# Side chains on a minibinder for a transient receptor ion channel domain-containing protein

The surface our binder covers is a mostly helical patch near the end of the target sequence, where leucines, valines and an isoleucine lie among acidic and polar side chains. It belongs to a transient receptor ion channel domain-containing protein from Neoptera.

The target, possibly one domain of the full protein: MADEKKHLDGVGLQIEGPGISFKRPVEMPNLPKSLSLEEKKYLLAVERGDAANVRRILQRAHRRHNIDMNCADSLGRGALVLAIEGENLEMVELLVVMGVETRDALLHAINSEFVEAVELLNYK

The starting design, a 91-residue minibinder: SAREDLIEAQELLDRLMRVYEENPYVPPEDREILRRSMRLLVAAMRAVRAAARAGNEEMLREEAGGLRRIRERAAPRFRRIVRDAEERARQ

Backbone model:
């Protein structure tokens, strides 16, 4: 049966059959997507505590939608996680005000025992 | 369950509060550890209750896990503080 006529472009290719599976836990964490230059600048500014630059970058991002403010570095750390690891409460507050997703940050702040950040994130 | 985690956290919180308020043999640095532990427990319990109110089962499971980890880390710190305070009281 010649299922998937749509795959026959150069059709020596093994069709990805529905029965192909990889063993668990062979699923490695996905390698992070390449960050754009602007996203790298953003995360670096967060890591350095450069609140003025982060504010400017995010204000532009709101207008242009040119970066993903919820992007993550190669270790899977987003801006809020970087701010929490740096113990930078001012940066945590700025990122929350600017609308960065807080979903995973609360648990990370709890695990880091950064009480002031936990209290701030719970206030939401 | 998240309910059991909340109950156990409240029990630990009550013990921490009693020692913090009533035990004169706890030095300032250990009193600060107790205070931060209590703040963490309260905040983590609030997060669990918020997840429960939202009806978000995945979030509830994650927040309950965080609360359990805080409790598990706070309990040995608390026991050490109490033990040291009891030793000081005997001197």
């Amino acid at each position: 049966m010649a299922d998937e006529k749509k795959h026959l472009d150069g059709v020596g290719l093994q069709i990805e059959g529905p029965g192909i599976s990889f063993k668990r836990p062979v699923e490695m964490p996905n390698l992070p997507k390449s960050l754009s230059l602007e996203e790298k600048k953003y995360l670096l500014a967060v890591e350095r505590g450069d609140a003025a630059n982060v504010r400017r970058i995010l204000q532009r991002a709101h207008r242009r939608h040119n970066i993903d403010m919820n992007c993550a570095d190669s270790l899977g750390r987003g801006a809020l996680v970087l701010a929490i690891e740096g113990e930078n409460l001012e940066m945590v507050e700025l990122l929350v005000v600017m609308g960065v997703e807080t979903r995973d940050a609360l648990l990370h702040a709890i695990n880091s025992e950064f009480v002031e950040a936990v209290e701030l994130l719970n206030y939401k | 369950s998240a309910r059991e985690d909340l109950i156990e956290a409240q029990e630990l919180l009550d013990r921490l509060m009693r020692v913090y308020e009533e035990n004169p043999y706890v030095p300032p640095e250990d009193r600060e550890i107790l205070r931060r532990s209590m703040r963490l427990l309260v905040a983590a319990m609030r997060a669990v209750r918020a997840a429960a109110r939202a009806g978000n089962e995945e979030m509830l499971r994650e927040e309950a896990g965080g609360l359990r980890r805080i409790r598990e880390r706070a309990a040995p710190r608390f026991r050490r503080i109490v033990r040291d305070a009891e030793e000081r009281a005997r001197q």

Every structure and every effect on binding here is computed, and none is measured. Each round compares one edit to the binder with the reference, meaning the best design so far.

1. Is R39→Y bad news for binding? Yes, predicted binding suffers badly. R39, on the binder's second helix, rests against the target's V115 and forms a salt bridge with its E119. Tyrosine offers bulk without positive charge, so the loss of that pairing is a likely cause. The starting design remains the reference.

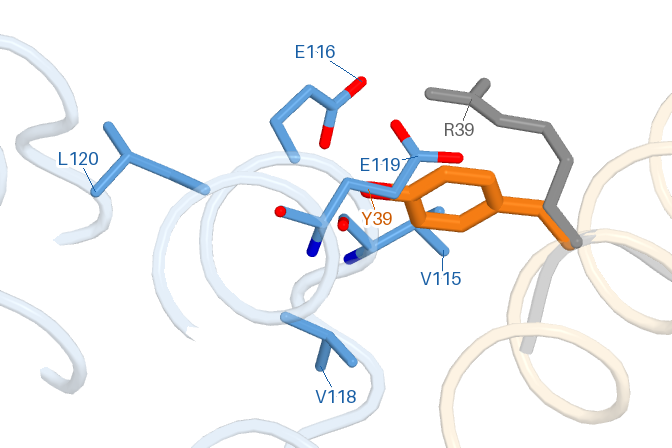
R39→Y laid onto the reference pose, with the old side chain gray, the new one orange, and target residues including V115, E116 and E119 blue. Only one of the repeated predictions is pictured each time, with dashes for its possible hydrogen bonds; the discussion ignores those that don't recur across predictions.

2. Is binding preserved, improved or reduced following R77→T? Reduced, and sharply, in the prediction. R77, on the binder's third helix, pairs with E113 in a target loop. Threonine is short and neutral, so it probably leaves that glutamate less well compensated. Arginine stays.

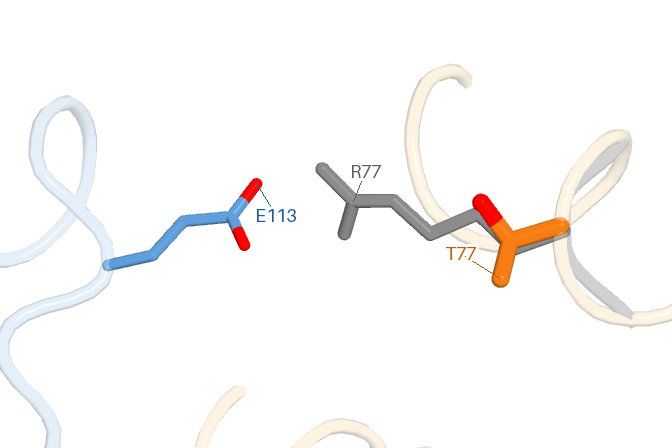
R77→T laid onto the reference pose, with the target's E113.

3. What's your call on A43→G: keep, cut or indifferent? Keep; predicted binding improves greatly. On the second helix, alanine touches the target's V118 and has a backbone hydrogen bond with its N122. Glycine gives up the V118 contact but retains the bond, while the binder's A44 now meets target I110 and its R46 meets target Y123. Glycine usually costs a helix some stability, but removing the methyl group may let this one settle more snugly. This variant becomes the reference.

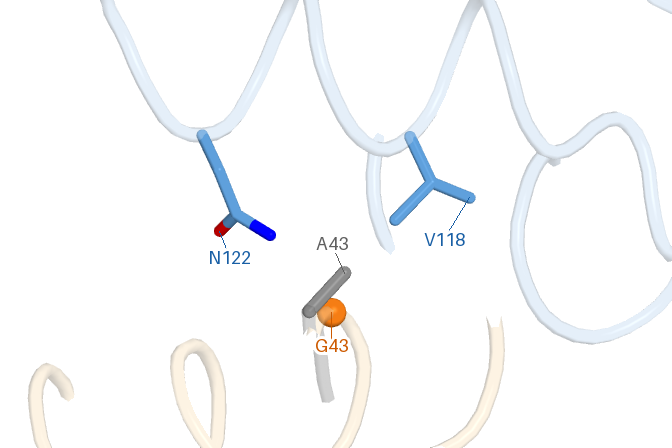
A43→G with the target's V118 and N122.

4. How is binding affected by L40→T? Negatively, by a wide predicted margin. L40, on the second helix, lies against the target's E113 and V115. Threonine is shorter, more polar and less comfortable in a helix, and it plausibly cannot cover the same surface. We keep leucine.

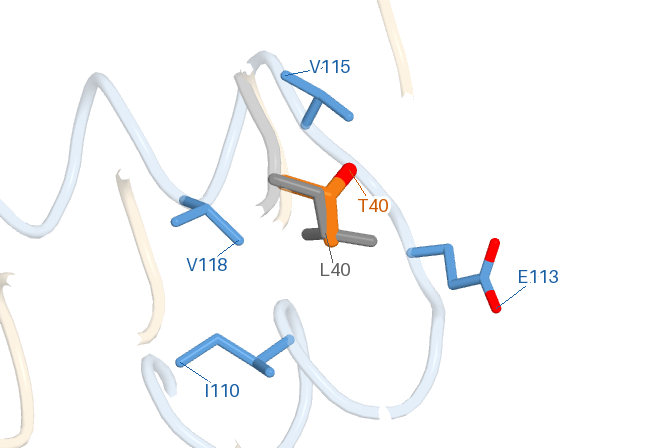
L40→T laid onto the reference pose, among the target's I110, E113, V115 and V118.

5. Does R36→E improve binding, or is it a liability? It's predicted to be a serious liability. R36, also on the second helix, leans on the target's V115 and makes a salt bridge with its E116. Reversing the charge probably turns attraction into repulsion along this acidic stretch, and the edit is dropped.

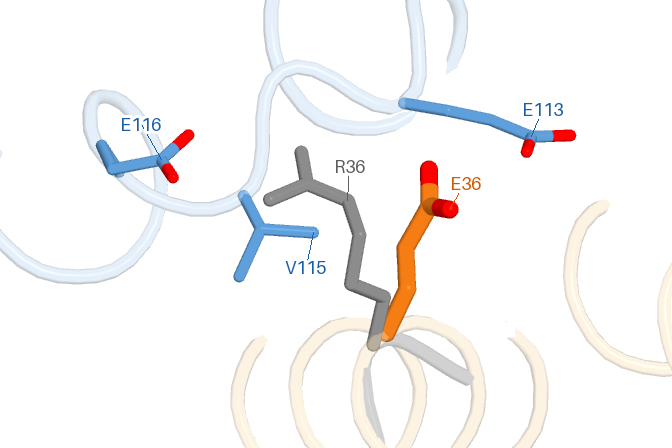
R36→E laid onto the reference pose, with the target's E113, V115 and E116.

6. Does L40→M spell trouble for binding? Yes, computed binding falls steeply. Methionine is hydrophobic like leucine, yet the variant has no reliable placement, so we cannot tell what becomes of the contacts with the target's E113 and V115. Together with threonine, it suggests that leucine's particular shape matters. The reference stands.

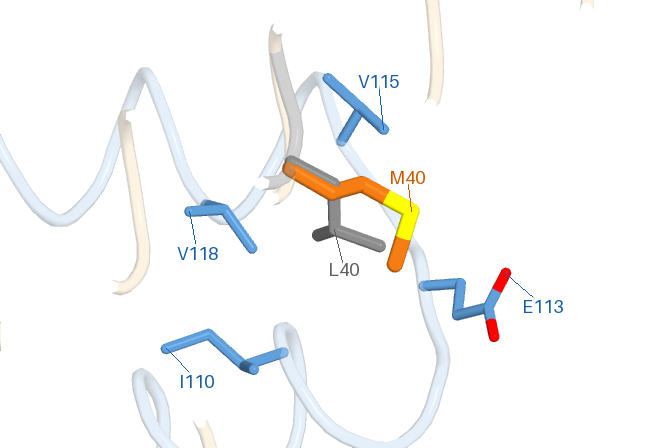
L40→M laid onto the reference pose, among the target's I110, E113, V115 and V118.

7. After R73→K, is binding preserved, improved or reduced? Greatly reduced, the prediction says. From the third helix, R73 lies along the target's E113, forms a salt bridge with it, and hydrogen-bonds to the backbone of target N111. Lysine conserves the charge, so what is missing may be arginine's reach and its flat guanidinium group, which can serve several partners at once. We keep arginine.

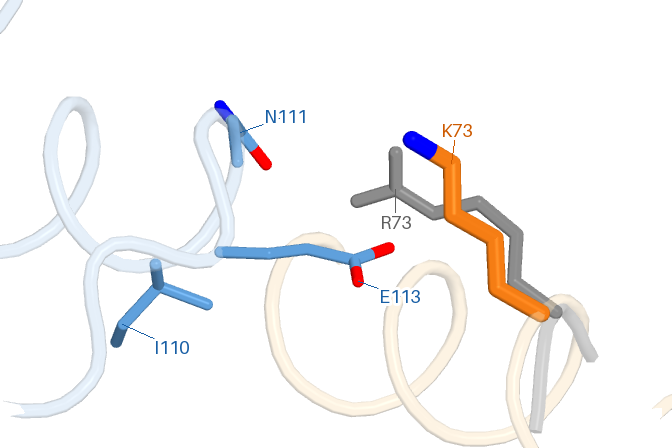
R73→K laid onto the reference pose, with the target's I110, N111 and E113.

8. Would you keep R73→D, cut it, or call it indifferent? Cut; modelled binding is far worse. Aspartate is probably too short to reach the target's N111 backbone, and it brings a negative charge toward target E113. Like lysine, it lacks the guanidinium group, and it gives up the favorable charge too.

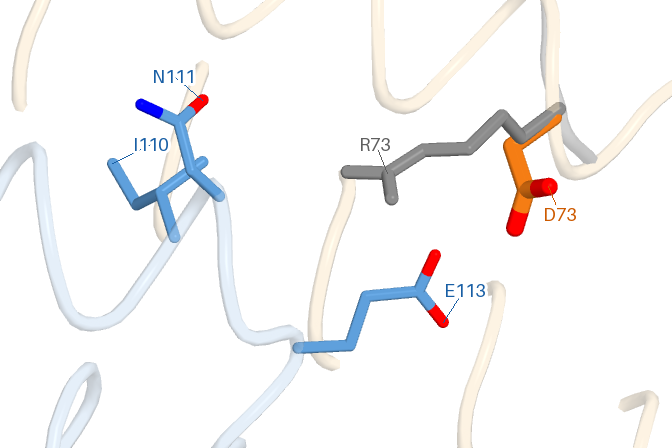
R73→D laid onto the reference pose, with the target's I110, N111 and E113.

9. What does R46→Y do to binding? It lowers predicted binding a great deal. In the reference, this second-helix arginine lies against the target's N122 and Y123. A rigid ring may fit there less readily than a flexible chain, though the contacts alone do not explain so large a drop. R46 stays.

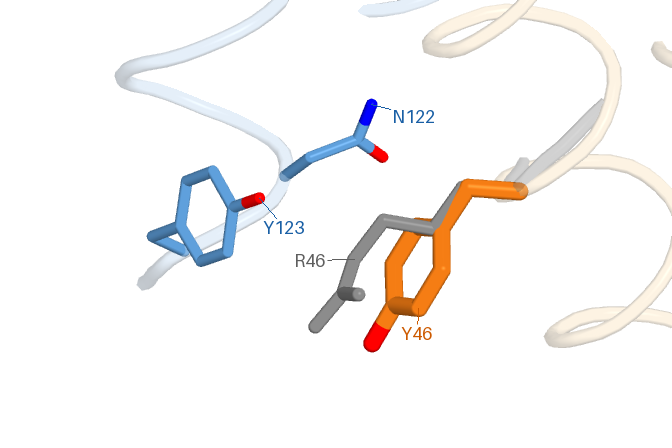
R46→Y laid onto the reference pose, with the target's N122 and Y123.

10. Is R73→H a help to binding or a liability? A heavy liability, as modelled. Histidine can form hydrogen bonds, but it is short and mostly uncharged, an unlikely bridge between the target's E113 and N111 backbone. With lysine and aspartate also faring poorly, the position seems to need arginine's length, charge and geometry together, and arginine remains.

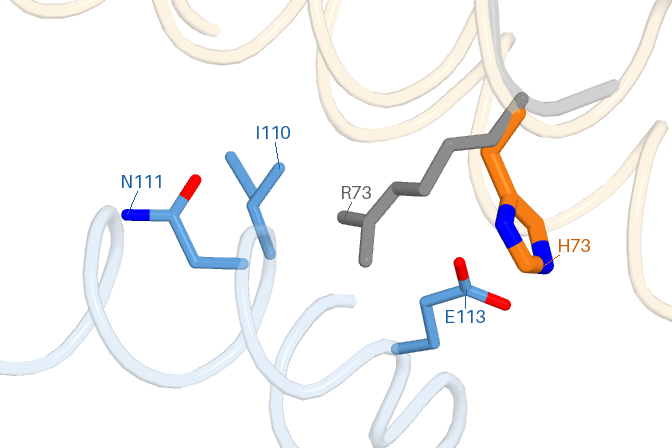
R73→H laid onto the reference pose, with the target's I110, N111 and E113.

11. Frankly, is R39→N bad news? Yes, binding is expected to suffer severely. Asparagine is polar but small and neutral, so it cannot replace the salt bridge to the target's E119 and probably covers less of its V115. Tyrosine and asparagine differ widely in size, which points to lost charge as the shared problem. The reference is unchanged.

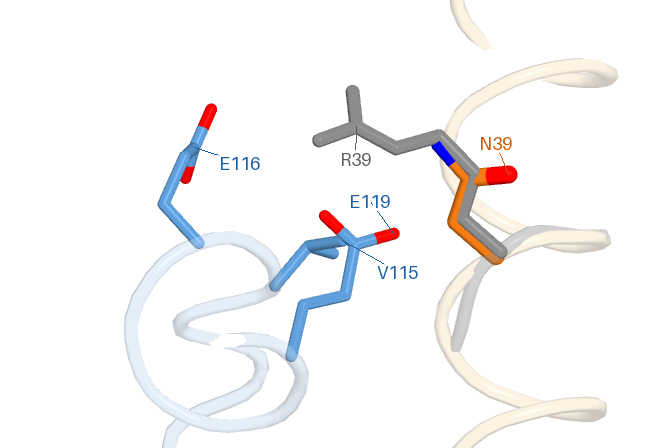
R39→N laid onto the reference pose, with the target's V115, E116 and E119.

12. Does R69→L leave binding preserved, improved or reduced? Reduced, with a large predicted loss. R69, on the third helix, hydrogen-bonds to the target's N111. A leucine side chain cannot do that, and the likely lesson is that this polar spot prefers a polar partner. The edit is set aside.

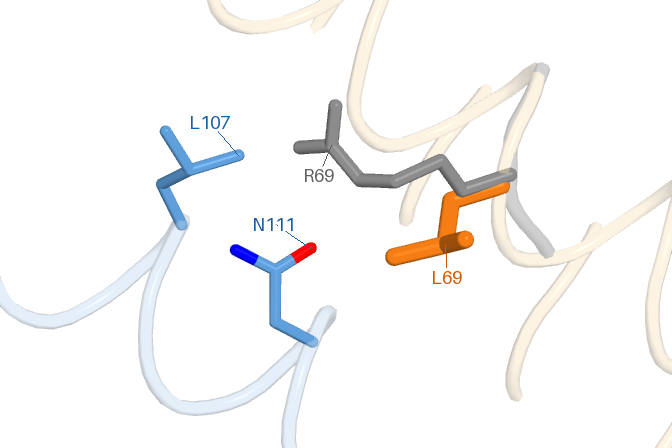
R69→L laid onto the reference pose, with the target's L107 and N111.

13. Keep, cut or indifferent: where do you put E63→L? Keep; predicted binding improves. The third-helix glutamate only grazes the target's L106, L107 and I110, whereas leucine settles against L107, as does the binder's E62. Elsewhere, the binder's R46 loses touch with target Y123, its I70 with target E113, and its R73 lets go of the target's N111 backbone. Replacing a charge with hydrocarbon beside a hydrophobic patch apparently outweighs those losses. The reference now carries G43 and L63.

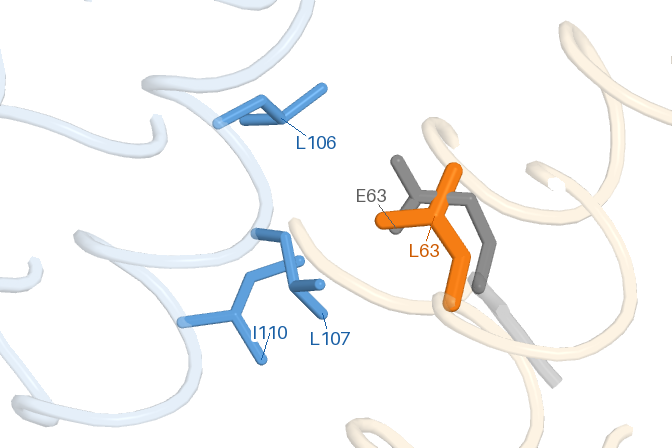
E63→L with the target's L106, L107 and I110.

14. How does binding respond to I70→A? Positively, according to the prediction. Isoleucine, on the third helix, presses on the target's I110, which alanine scarcely reaches. Meanwhile the binder's R73 gains a hydrogen bond to the backbone of I110, and its E62 leaves target L107. The smaller side chain may make room for that bond, so a visible contact is not always worth its bulk. A70 joins the reference.

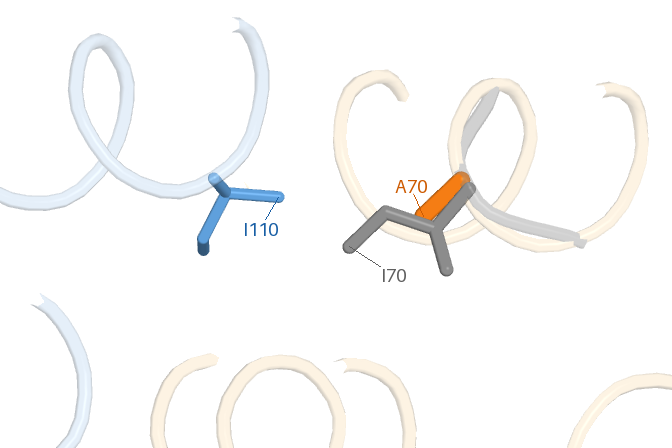
I70→A with the target's I110, the old binder laid onto the new pose.

15. Does L63→I improve binding, or is it a liability? Neither; predicted binding is about the same. Isoleucine contacts the target's L107 as leucine does, although the binder shifts its position. Hydrophobic character seems to matter more here than exact branching. The reference keeps leucine.

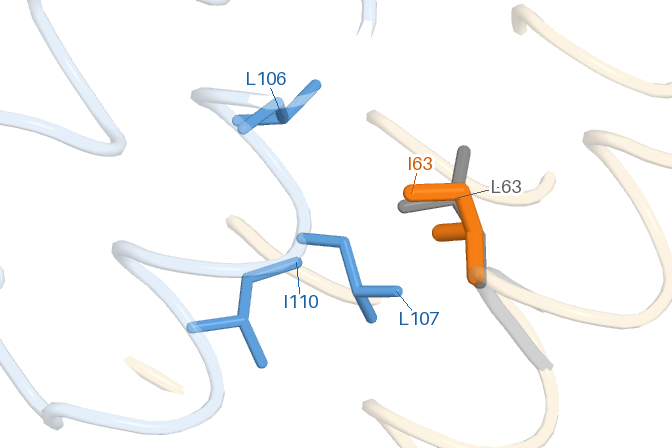
L63→I with the target's L106, L107 and I110.

16. Is R61→E bad news for binding? No, it's neutral news, with little predicted change. Neither arginine nor glutamate at this third-helix position makes a consistent contact with the target, which probably explains why a charge reversal is tolerated here and so costly at binder positions 36 and 73. The reference keeps R61.

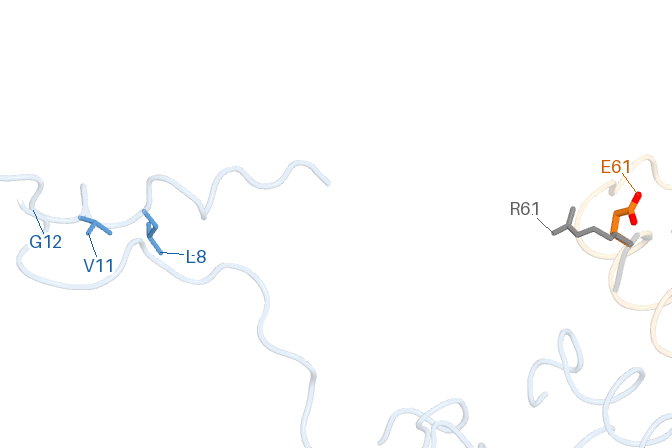
R61→E with the target's L8, V11 and G12.

The best design in the series carries A43→G/E63→L/I70→A. It has a confidently modelled interface and ranks far above the start in predicted binding.

Its sequence: SAREDLIEAQELLDRLMRVYEENPYVPPEDREILRRSMRLLVGAMRAVRAAARAGNEEMLRELAGGLRRARERAAPRFRRIVRDAEERARQ

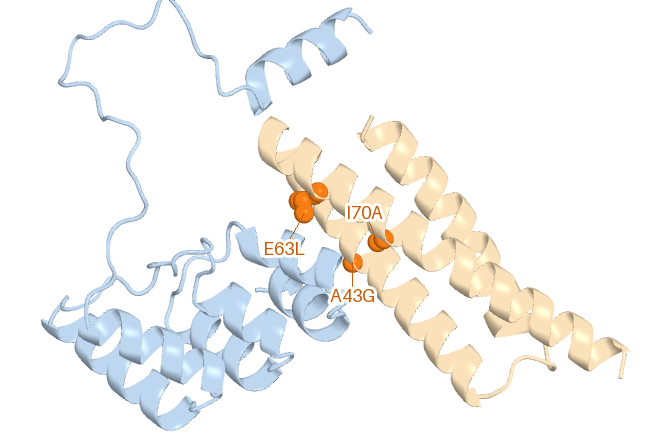
The whole final complex, target pale blue and binder pale orange, with the changes A43→G/E63→L/I70→A as orange spheres.

So what does this target want from a binder? The predictions favor arginines facing its acidic and polar groups. In the final model, the binder's R36 pairs with target E116, R39 with target E116 and E119, and R73 and R77 with target E113. The binder's R69 and R46 hydrogen-bond to the target's N111 and Y123, respectively.

They also favor well-fitted hydrophobic side chains: leucine at binder position 40 against the target's E113 and V115, and leucine or isoleucine at 63 against its L107. Where the helices seem to need room, they favor small residues, with glycine at binder position 43 near target V118 and N122, and alanine at 70 near target I110.

The predictions argue against replacing the interface arginines, even with lysine at binder position 73, against acidic residues at 36, 63 or 73, against threonine or methionine at 40, and against extra bulk at 43 or 70. None of the edits that lower predicted binding yields a reliably placed complex, so the reasons for those losses are inferred from the contacts the original side chains make.